Ribonuclease P protein component 2, from Archaea, confronts a nanobody with a chemically mixed site. Aliphatic side chains on a helix adjoin a strand bearing a tryptophan, and charged and polar groups lie on either side. A binder must cover the nonpolar surface while compensating any polar groups it takes out of water.

Target sequence: MVKFKVKPTLKENWRYISFELLSETKISEKQIVSKILNSLLSFLGELGTSNANLWLIEYDSKTSSGIVRCSNKALTEVIASLAIITSIGGSPMTFRVLGVSGTIKKTKDKYLNRKRK

Starting nanobody: EVQLVESGGGLVQAGGSLRLFCAASGFTISPRSMAWLRQAPGKRREWVAYILKHDFTIYADSVRDRFTISRDNAKNTVSLQMNSLKPEDTAIYFCAAVGTPAIPFYPGEEEFDHWGQGTQVTVSS

Co-folded model of the target and the binder:
Amino acid sequence: MVKFKVKPTLKENWRYISFELLSETKISEKQIVSKILNSLLSFLGELGTSNANLWLIEYDSKTSSGIVRCSNKALTEVIASLAIITSIGGSPMTFRVLGVSGTIKKTKDKYLNRKRK
Amino acid sequence: EVQLVESGGGLVQAGGSLRLFCAASGFTISPRSMAWLRQAPGKRREWVAYILKHDFTIYADSVRDRFTISRDNAKNTVSLQMNSLKPEDTAIYFCAAVGTPAIPFYPGEEEFDHWGQGTQVTVSS
């Protein structure tokens, strides 16, 4: 076991989660960021949120779809944190996971580009 | 080509105030997540304040309600207003930036791609 130094690349096995929002209203990037952050903090706490290494990689408000990235070890918790969100700004909505992969290119090619056509 | 340069550090009495500035060149700060971190003598570098793409701010508990991070898009700068300074705030303060418009929700220091050289803040009793 190598313990004498840790590089970011040795730390991460990333998972890219493509998603769409099911909502009758368009949801802005600002709204999604706020809601996702609050859900993570509420569900996982500050330590759990930090350990998830969650990033919003992209979001397109025209298609209401995007990609988040997390640590592979936090995948289940992140999906759960998204799943418990049922409204934004008083409007009902739900996150629908379109797929999960290990690279951003594969996620886009397999799940988002087909959806967005 | 991306450069971050901190300024505004110095010696200040406890209870005083100081404002740090971080000037960015080679990229536009407005779409990016930016942070201030600090390293006190004999301690690990710690996250102080973070400003996300949409100007959401996150503060370490030790500085909450005393420090304010903000950005000035016209000058392409991020600043840190530090009020009610304590000797424990003595540290080298670093400005850091995420290299892409992607939004980390609670970044560790390893997730910042660009770093300034740091500016010394010393708070005397």
């Amino acid at each position: 076991m190598v313990k004498f130094k840790v590089k970011p690349t040795l730390k991460e096995n990333w998972r890219y989660i493509s998603f769409e929002l099911l909502s009758e209203t368009k949801i802005s990037e600002k709204q999604i960021v706020s809601k996702i952050l609050n859900s993570l903090l509420s569900f996982l706490g500050e330590l759990g949120t930090s350990n998830a290494n969650l990033w919003l990689i992209e979001y397109d408000s025209k298609t209401s779809s995007g990609i988040v990235r997390c640590s592979n070890k936090a995948l289940t918790e992140v999906i759960a944190s998204l799943a418990i969100i049922t409204s934004i700004g008083g409007s009902p909505m739900t996150f629908r996971v379109l797929g999960v992969s290990g690279t951003i290119k594969k996620t886009k090619d397999k799940y988002l580009n087909r959806k967005r056509k | 080509e991306v450069q971050l340069v901190e300024s505004g550090g110095g010696l200040v009495q406890a209870g005083g105030s100081l404002r740090l500035f971080c000037a960015a060149s080679g990229f536009t700060i407005s779409p990016r997540s930016m942070a201030w971190l600090r390293q006190a003598p004999g301690k690990r570098r710690e996250w102080v304040a973070y400003i996300l793409k949409h100007d959401f701010t996150i503060y370490a508990d030790s500085v909450r309600d005393r420090f304010t991070i903000s950005r000035d898009n016209a000058k392409n700068t991020v600043s840190l207003q530090m009020n009610s300074l304590k000797p424990e705030d003595t540290a080298i303060y670093f400005c850091a930036a995420v290299g892409t418009p992607a939004i980390p929700f609670y970044p560790g220091e390893e997730e910042f791609d660009h770093w300034g050289q740091g500016t010394q803040v010393t708070v005397s009793s």

All structures and outcomes here are computed predictions, and none has been measured. Residues are numbered sequentially along each chain, not by an antibody scheme.

In the starting model, the binder's CDR2 lies along the target helix from Glu29 to Leu37. CDR3 meets the same helix, surrounds target Trp55 and forms backbone hydrogen bonds on either side of it. Each variant is made from, and compared with, the best design so far, called the incumbent.

The replacement F105Y adds a hydroxyl to binder Phe105, which nestles among target Val33, Ile36, Leu37, Leu40, Leu54, Trp55 and Leu56 and shares a backbone hydrogen bond with Leu54. The result is a large predicted loss. No reliable complex emerges, but a plausible cause is the cost of burying a polar group in a nonpolar pocket.

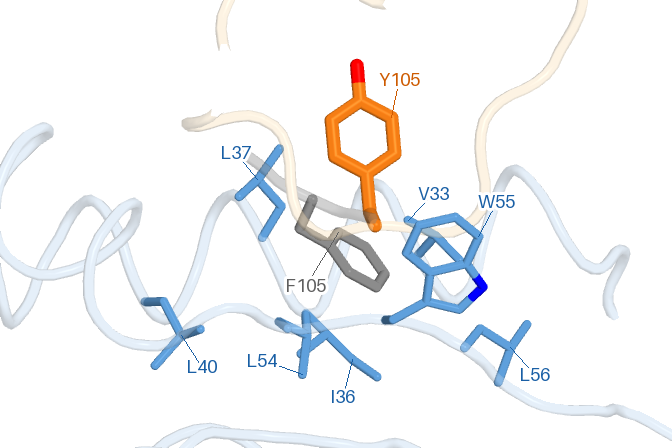
F105Y among target Val33, Leu37, Leu40 and Trp55, with the old side chain gray, the new one orange and target residues blue. Only one of the repeated predictions is pictured each time, with dashes for its possible hydrogen bonds; a bond that most other predictions lack is treated as absent in the text.

F56W+I103T alters binder Phe56, which rests against target Lys30, Val33 and Ser34, and binder Ile103, which touches target Leu56 and pairs with its backbone. The calculation disfavors this variant and leaves its placement uncertain. Either the bulkier indole or the more polar threonine could be responsible.

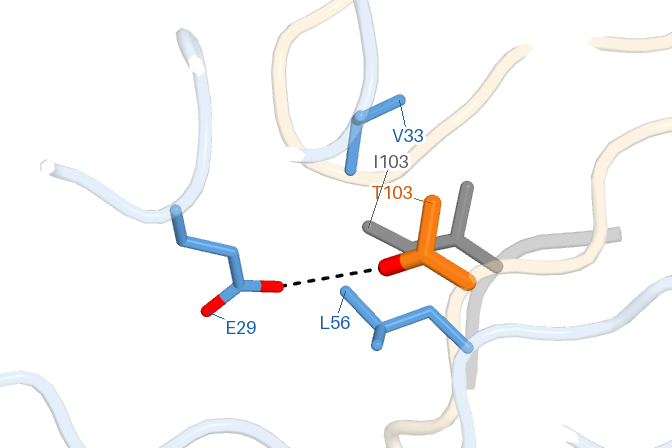
I103T with target Glu29, Val33 and Leu56.

In K53H+P104Y, the binder exchanges a lysine salt-bridged to target Glu29 and a proline lying against target Trp55. The pair is expected to hurt. With no dependable geometry, the effect of weakening a charge cannot be separated from that of freeing the loop backbone.

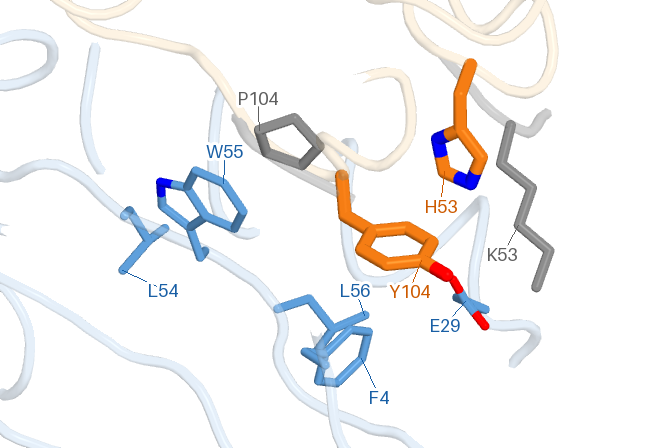
K53H+P104Y with target Glu29, Leu54, Trp55 and Leu56.

Y106G removes the side chain of binder Tyr106, which contacts target Thr49 and Ser50. The modelled interface deteriorates sharply, and the nanobody has no well-defined position. Glycine probably both sacrifices packing and loosens the loop beside binder Phe105.

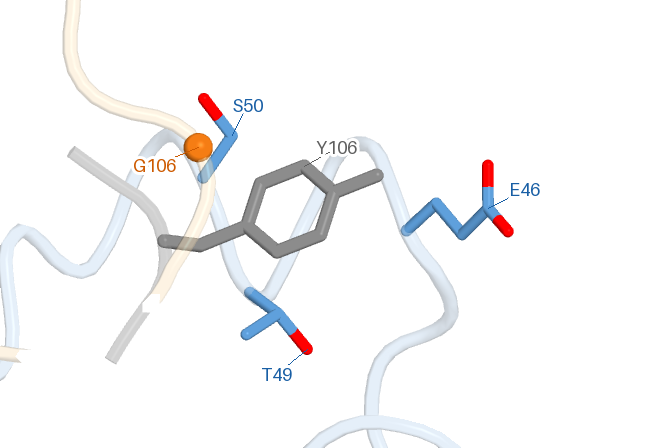
Y106G overlaid on the incumbent's pose, near target Glu46, Thr49 and Ser50.

Y106H+E111N puts a smaller ring in place of that tyrosine and changes binder Glu111, which hydrogen-bonds to target Asn53 and Trp55 and leans on the latter. This variant is strongly disfavored by the calculation. Its contacts cannot be trusted; histidine may be a poor stand-in for tyrosine, though the asparagine could also contribute.

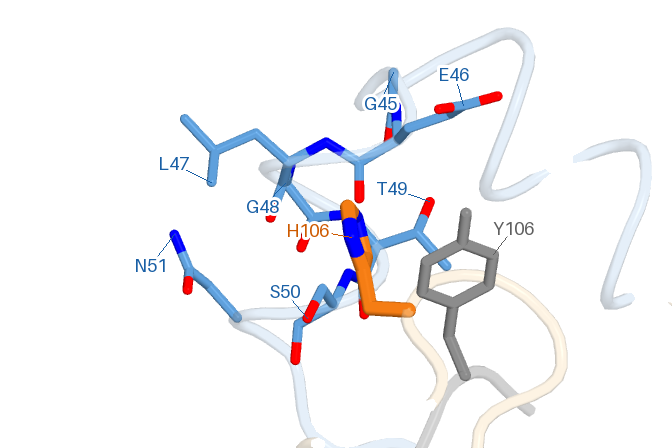
Y106H superimposed on the incumbent's pose, beside target Glu46, Thr49 and Ser50.

P104Y+E111L changes two of the binder's contacts with target Trp55, the proline and the hydrogen-bonding glutamate. A weaker binder is expected. The model settles on no convincing arrangement, so lost rigidity and lost hydrogen bonds both remain possible explanations.

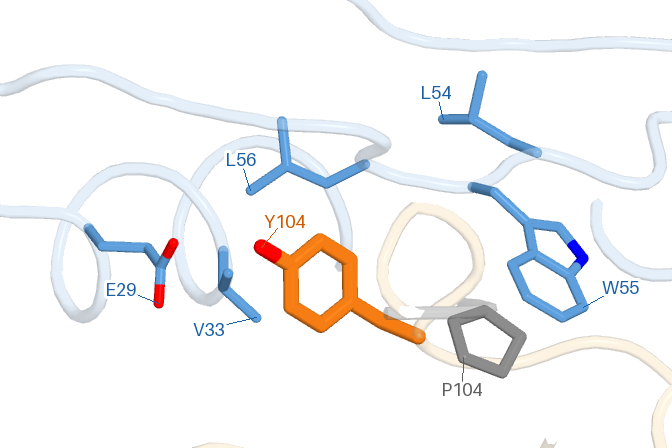
P104Y laid onto the incumbent's pose, with target Leu54, Trp55 and Leu56.

F105W enlarges the binder ring seated between the target's helix and strand. The calculation gives a loss, with the binding mode unresolved. Together with the tyrosine result, this suggests a pocket matched to phenylalanine in both size and polarity.

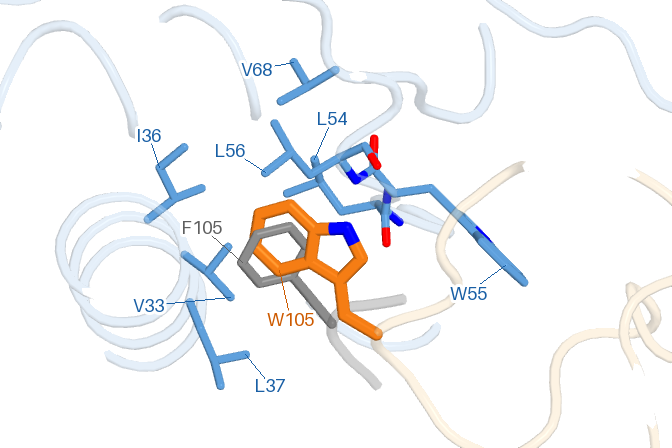
F105W among target Val33, Ile36, Leu37, Leu54 and Leu56.

I58L swaps binder Ile58, in contact with target Leu37, for its isomer. The modelled interface improves, and this variant becomes the incumbent. Leu58 touches the same target residue, so the contacts do not explain the gain; moving the branch point outward may allow a more comfortable fit.

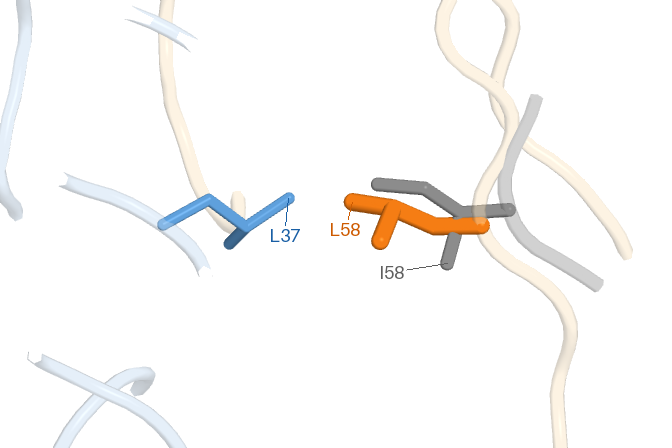
I58L beside target Leu37.

F56I substitutes a branched aliphatic group for the binder ring that covers target Lys30, Val33 and Ser34. A large predicted gain follows, and the replacement is carried forward with I58L. Ile56 retains Val33 and Ser34 but releases Lys30, while binder Tyr106 gains a hydrogen bond to target Glu46. The compact side chain may let both loops settle better against the target.

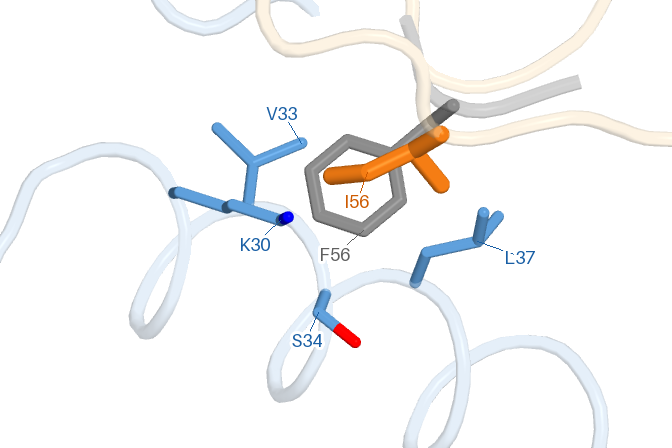
F56I with target Lys30, Val33, Ser34 and Leu37.

P104A trims the binder proline next to target Trp55 to alanine. This is expected to hurt, and the incumbent stands. Alanine still reaches Trp55, but binder Phe105 loses target Leu40, binder Tyr106 its hydrogen bond to Glu46, and binder Glu111 its packing against Trp55. New contacts link binder Thr100, Tyr106 and Glu111 to target Trp55, Leu37 and Asn53, respectively. Such scattered changes suggest that proline shapes the whole loop.

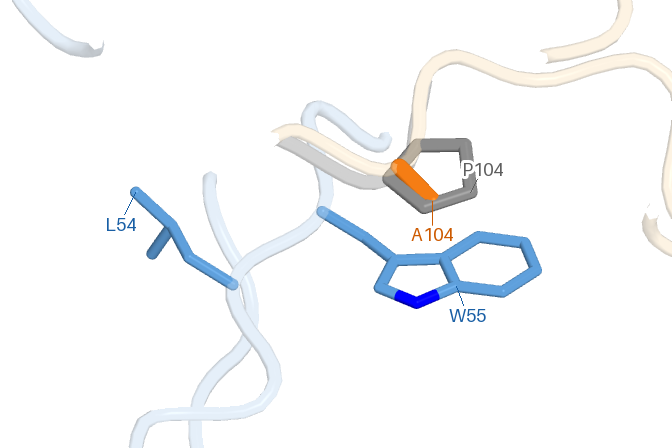
P104A beside target Leu54 and Trp55.

G108K+E111Y replaces binder Gly108, which has no persistent partner, and binder Glu111, which in the incumbent touches and hydrogen-bonds to target Trp55. Favored by the calculation, the pair enters the incumbent. Lys108 lies against target Ser50 and hydrogen-bonds to its backbone and to target Asn53. Tyr111 also bonds to Asn53 while resting on Trp55, and binder framework Arg64 gains a salt bridge to target Glu46. Fuller engagement of the polar rim probably helps, though neither replacement can be credited alone.

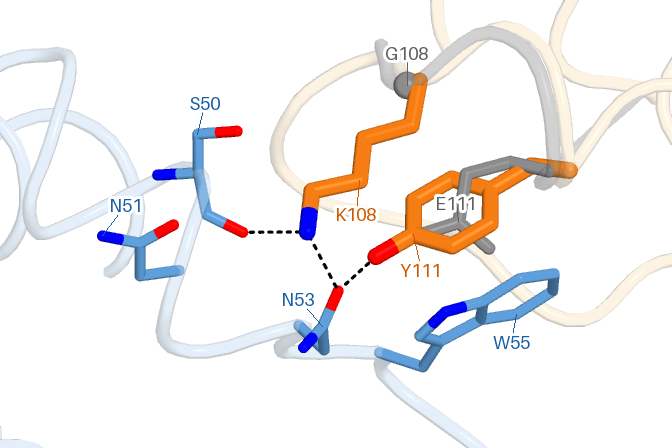
G108K+E111Y with target Ser50, Asn51, Asn53 and Trp55.

H54Y changes binder His54, which hydrogen-bonds to target Glu29 and contacts both Glu29 and Lys30. The prediction is essentially unchanged, so histidine stays. Tyrosine reproduces these interactions, suggesting that either polar ring serves. Elsewhere, binder Tyr111 gains packing against target Asn53, and binder Ile103 loses a contact with target Val33.

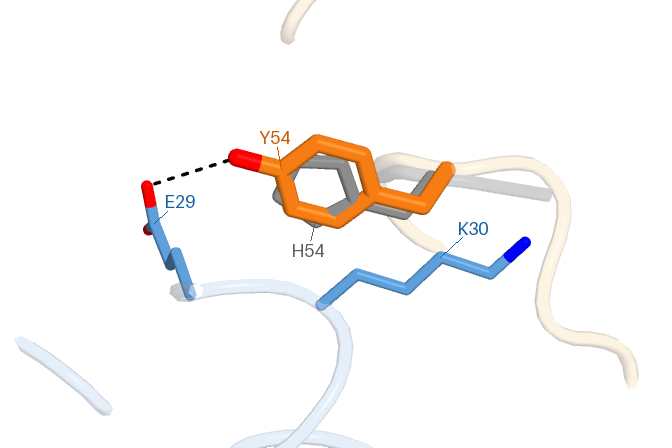
H54Y beside target Glu29 and Lys30.

T100S takes a methyl group from binder Thr100, which only grazes target Trp55. The calculation is indifferent, and threonine is retained. Serine makes no lasting contact with the target, as fits a position that probably contributes little.

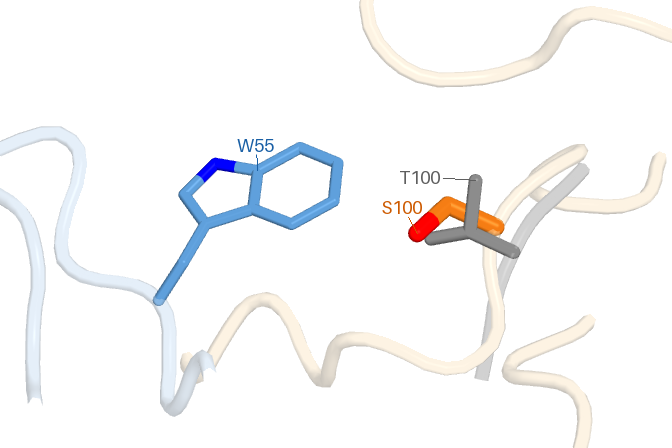
T100S with target Trp55.

P104W puts an indole where the binder's proline meets target Trp55. The modelled interface deteriorates. Trp104 touches target Asn53 as well as Trp55, and binder Ile56 reaches target Lys30, but binder Val98, Ala102 and Phe105 part from target Trp55, Ile57 and Leu40, respectively. As with alanine, the local contact survives while the surrounding loop appears to fit less well.

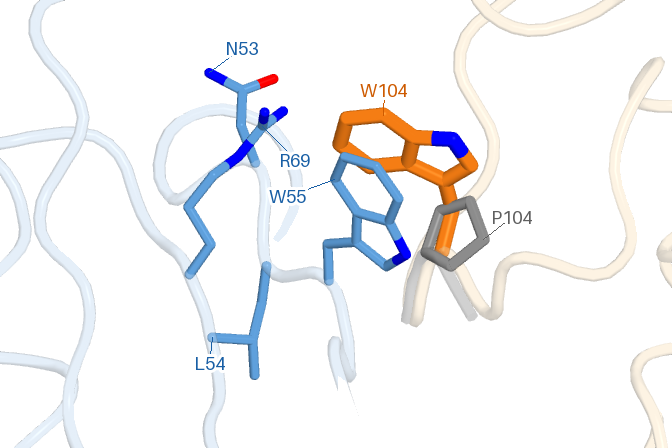
P104W with target Asn53, Leu54, Trp55 and Arg69.

I56Y introduces a phenol ring where binder Ile56 contacts target Val33 and Ser34. Predicted binding holds about level, and isoleucine remains. Tyr56 keeps both contacts, touches target Lys30 and hydrogen-bonds to its backbone, while binder Ile103 loses Val33. Small size therefore cannot be the whole advantage of isoleucine over phenylalanine; tyrosine's hydrogen bond may offset the cost of accommodating a ring.

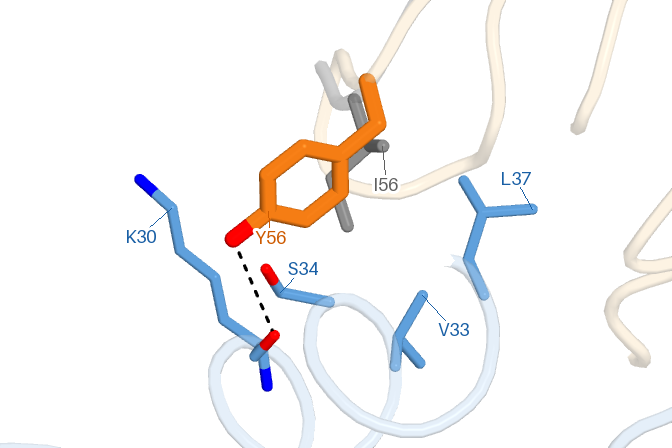
I56Y with target Lys30, Val33, Ser34 and Leu37.

K53D+H54R reverses the charge of binder Lys53, the salt-bridge partner of target Glu29, and replaces the neighboring histidine that contacts Glu29 and Lys30. The calculation shows no appreciable change, and the incumbent is kept. Asp53 sits near the like-charged Glu29, Arg54 finds no stable partner, and binder Ile103 loses target Val33. Binder Asp55, however, forms a salt bridge with target Lys30, which may compensate.

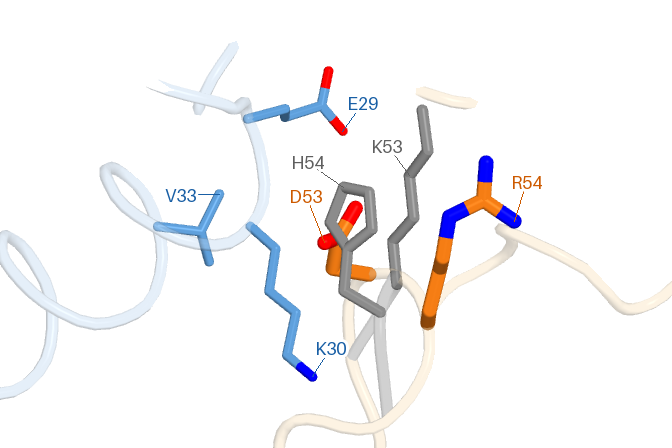
K53D+H54R with target Glu29, Lys30 and Val33.

The best design overall carries F56I+I58L+G108K+E111Y. Its interface is confidently modelled, and it is expected to be a much stronger binder than the start.

Final sequence: EVQLVESGGGLVQAGGSLRLFCAASGFTISPRSMAWLRQAPGKRREWVAYILKHDITLYADSVRDRFTISRDNAKNTVSLQMNSLKPEDTAIYFCAAVGTPAIPFYPKEEYFDHWGQGTQVTVSS

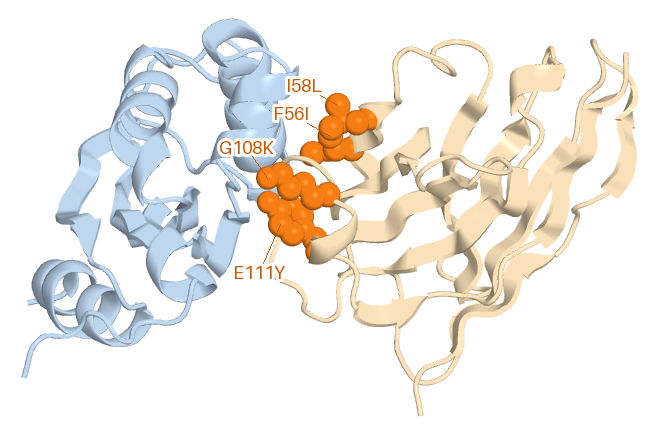
The whole final complex, with the target pale blue, the binder pale orange and side chains that differ from the start as orange spheres.

The predictions favor a binder built around CDR3. Phe105 fills the target's nonpolar pocket, the backbones of binder residues 103 and 105 pair with target Leu56 and Leu54, and Pro104 appears to hold the loop in shape against target Trp55. At the polar rim, the preferred side chains both pack and hydrogen-bond: binder Tyr106 toward target Glu46, and Lys108 with Tyr111, assessed only together, toward target Ser50, Asn53 and Trp55.

Along the target helix, the calculation prefers leucine at binder position 58 and isoleucine or tyrosine at 56. Binder positions 54 and 100 tolerate the alternatives tried, while 53, changed only in pairs, gives mixed results. The predictions argue against enlarging or hydroxylating the binder's Phe105, replacing Pro104 with either a small or a bulky residue, and stripping away the side chain of Tyr106.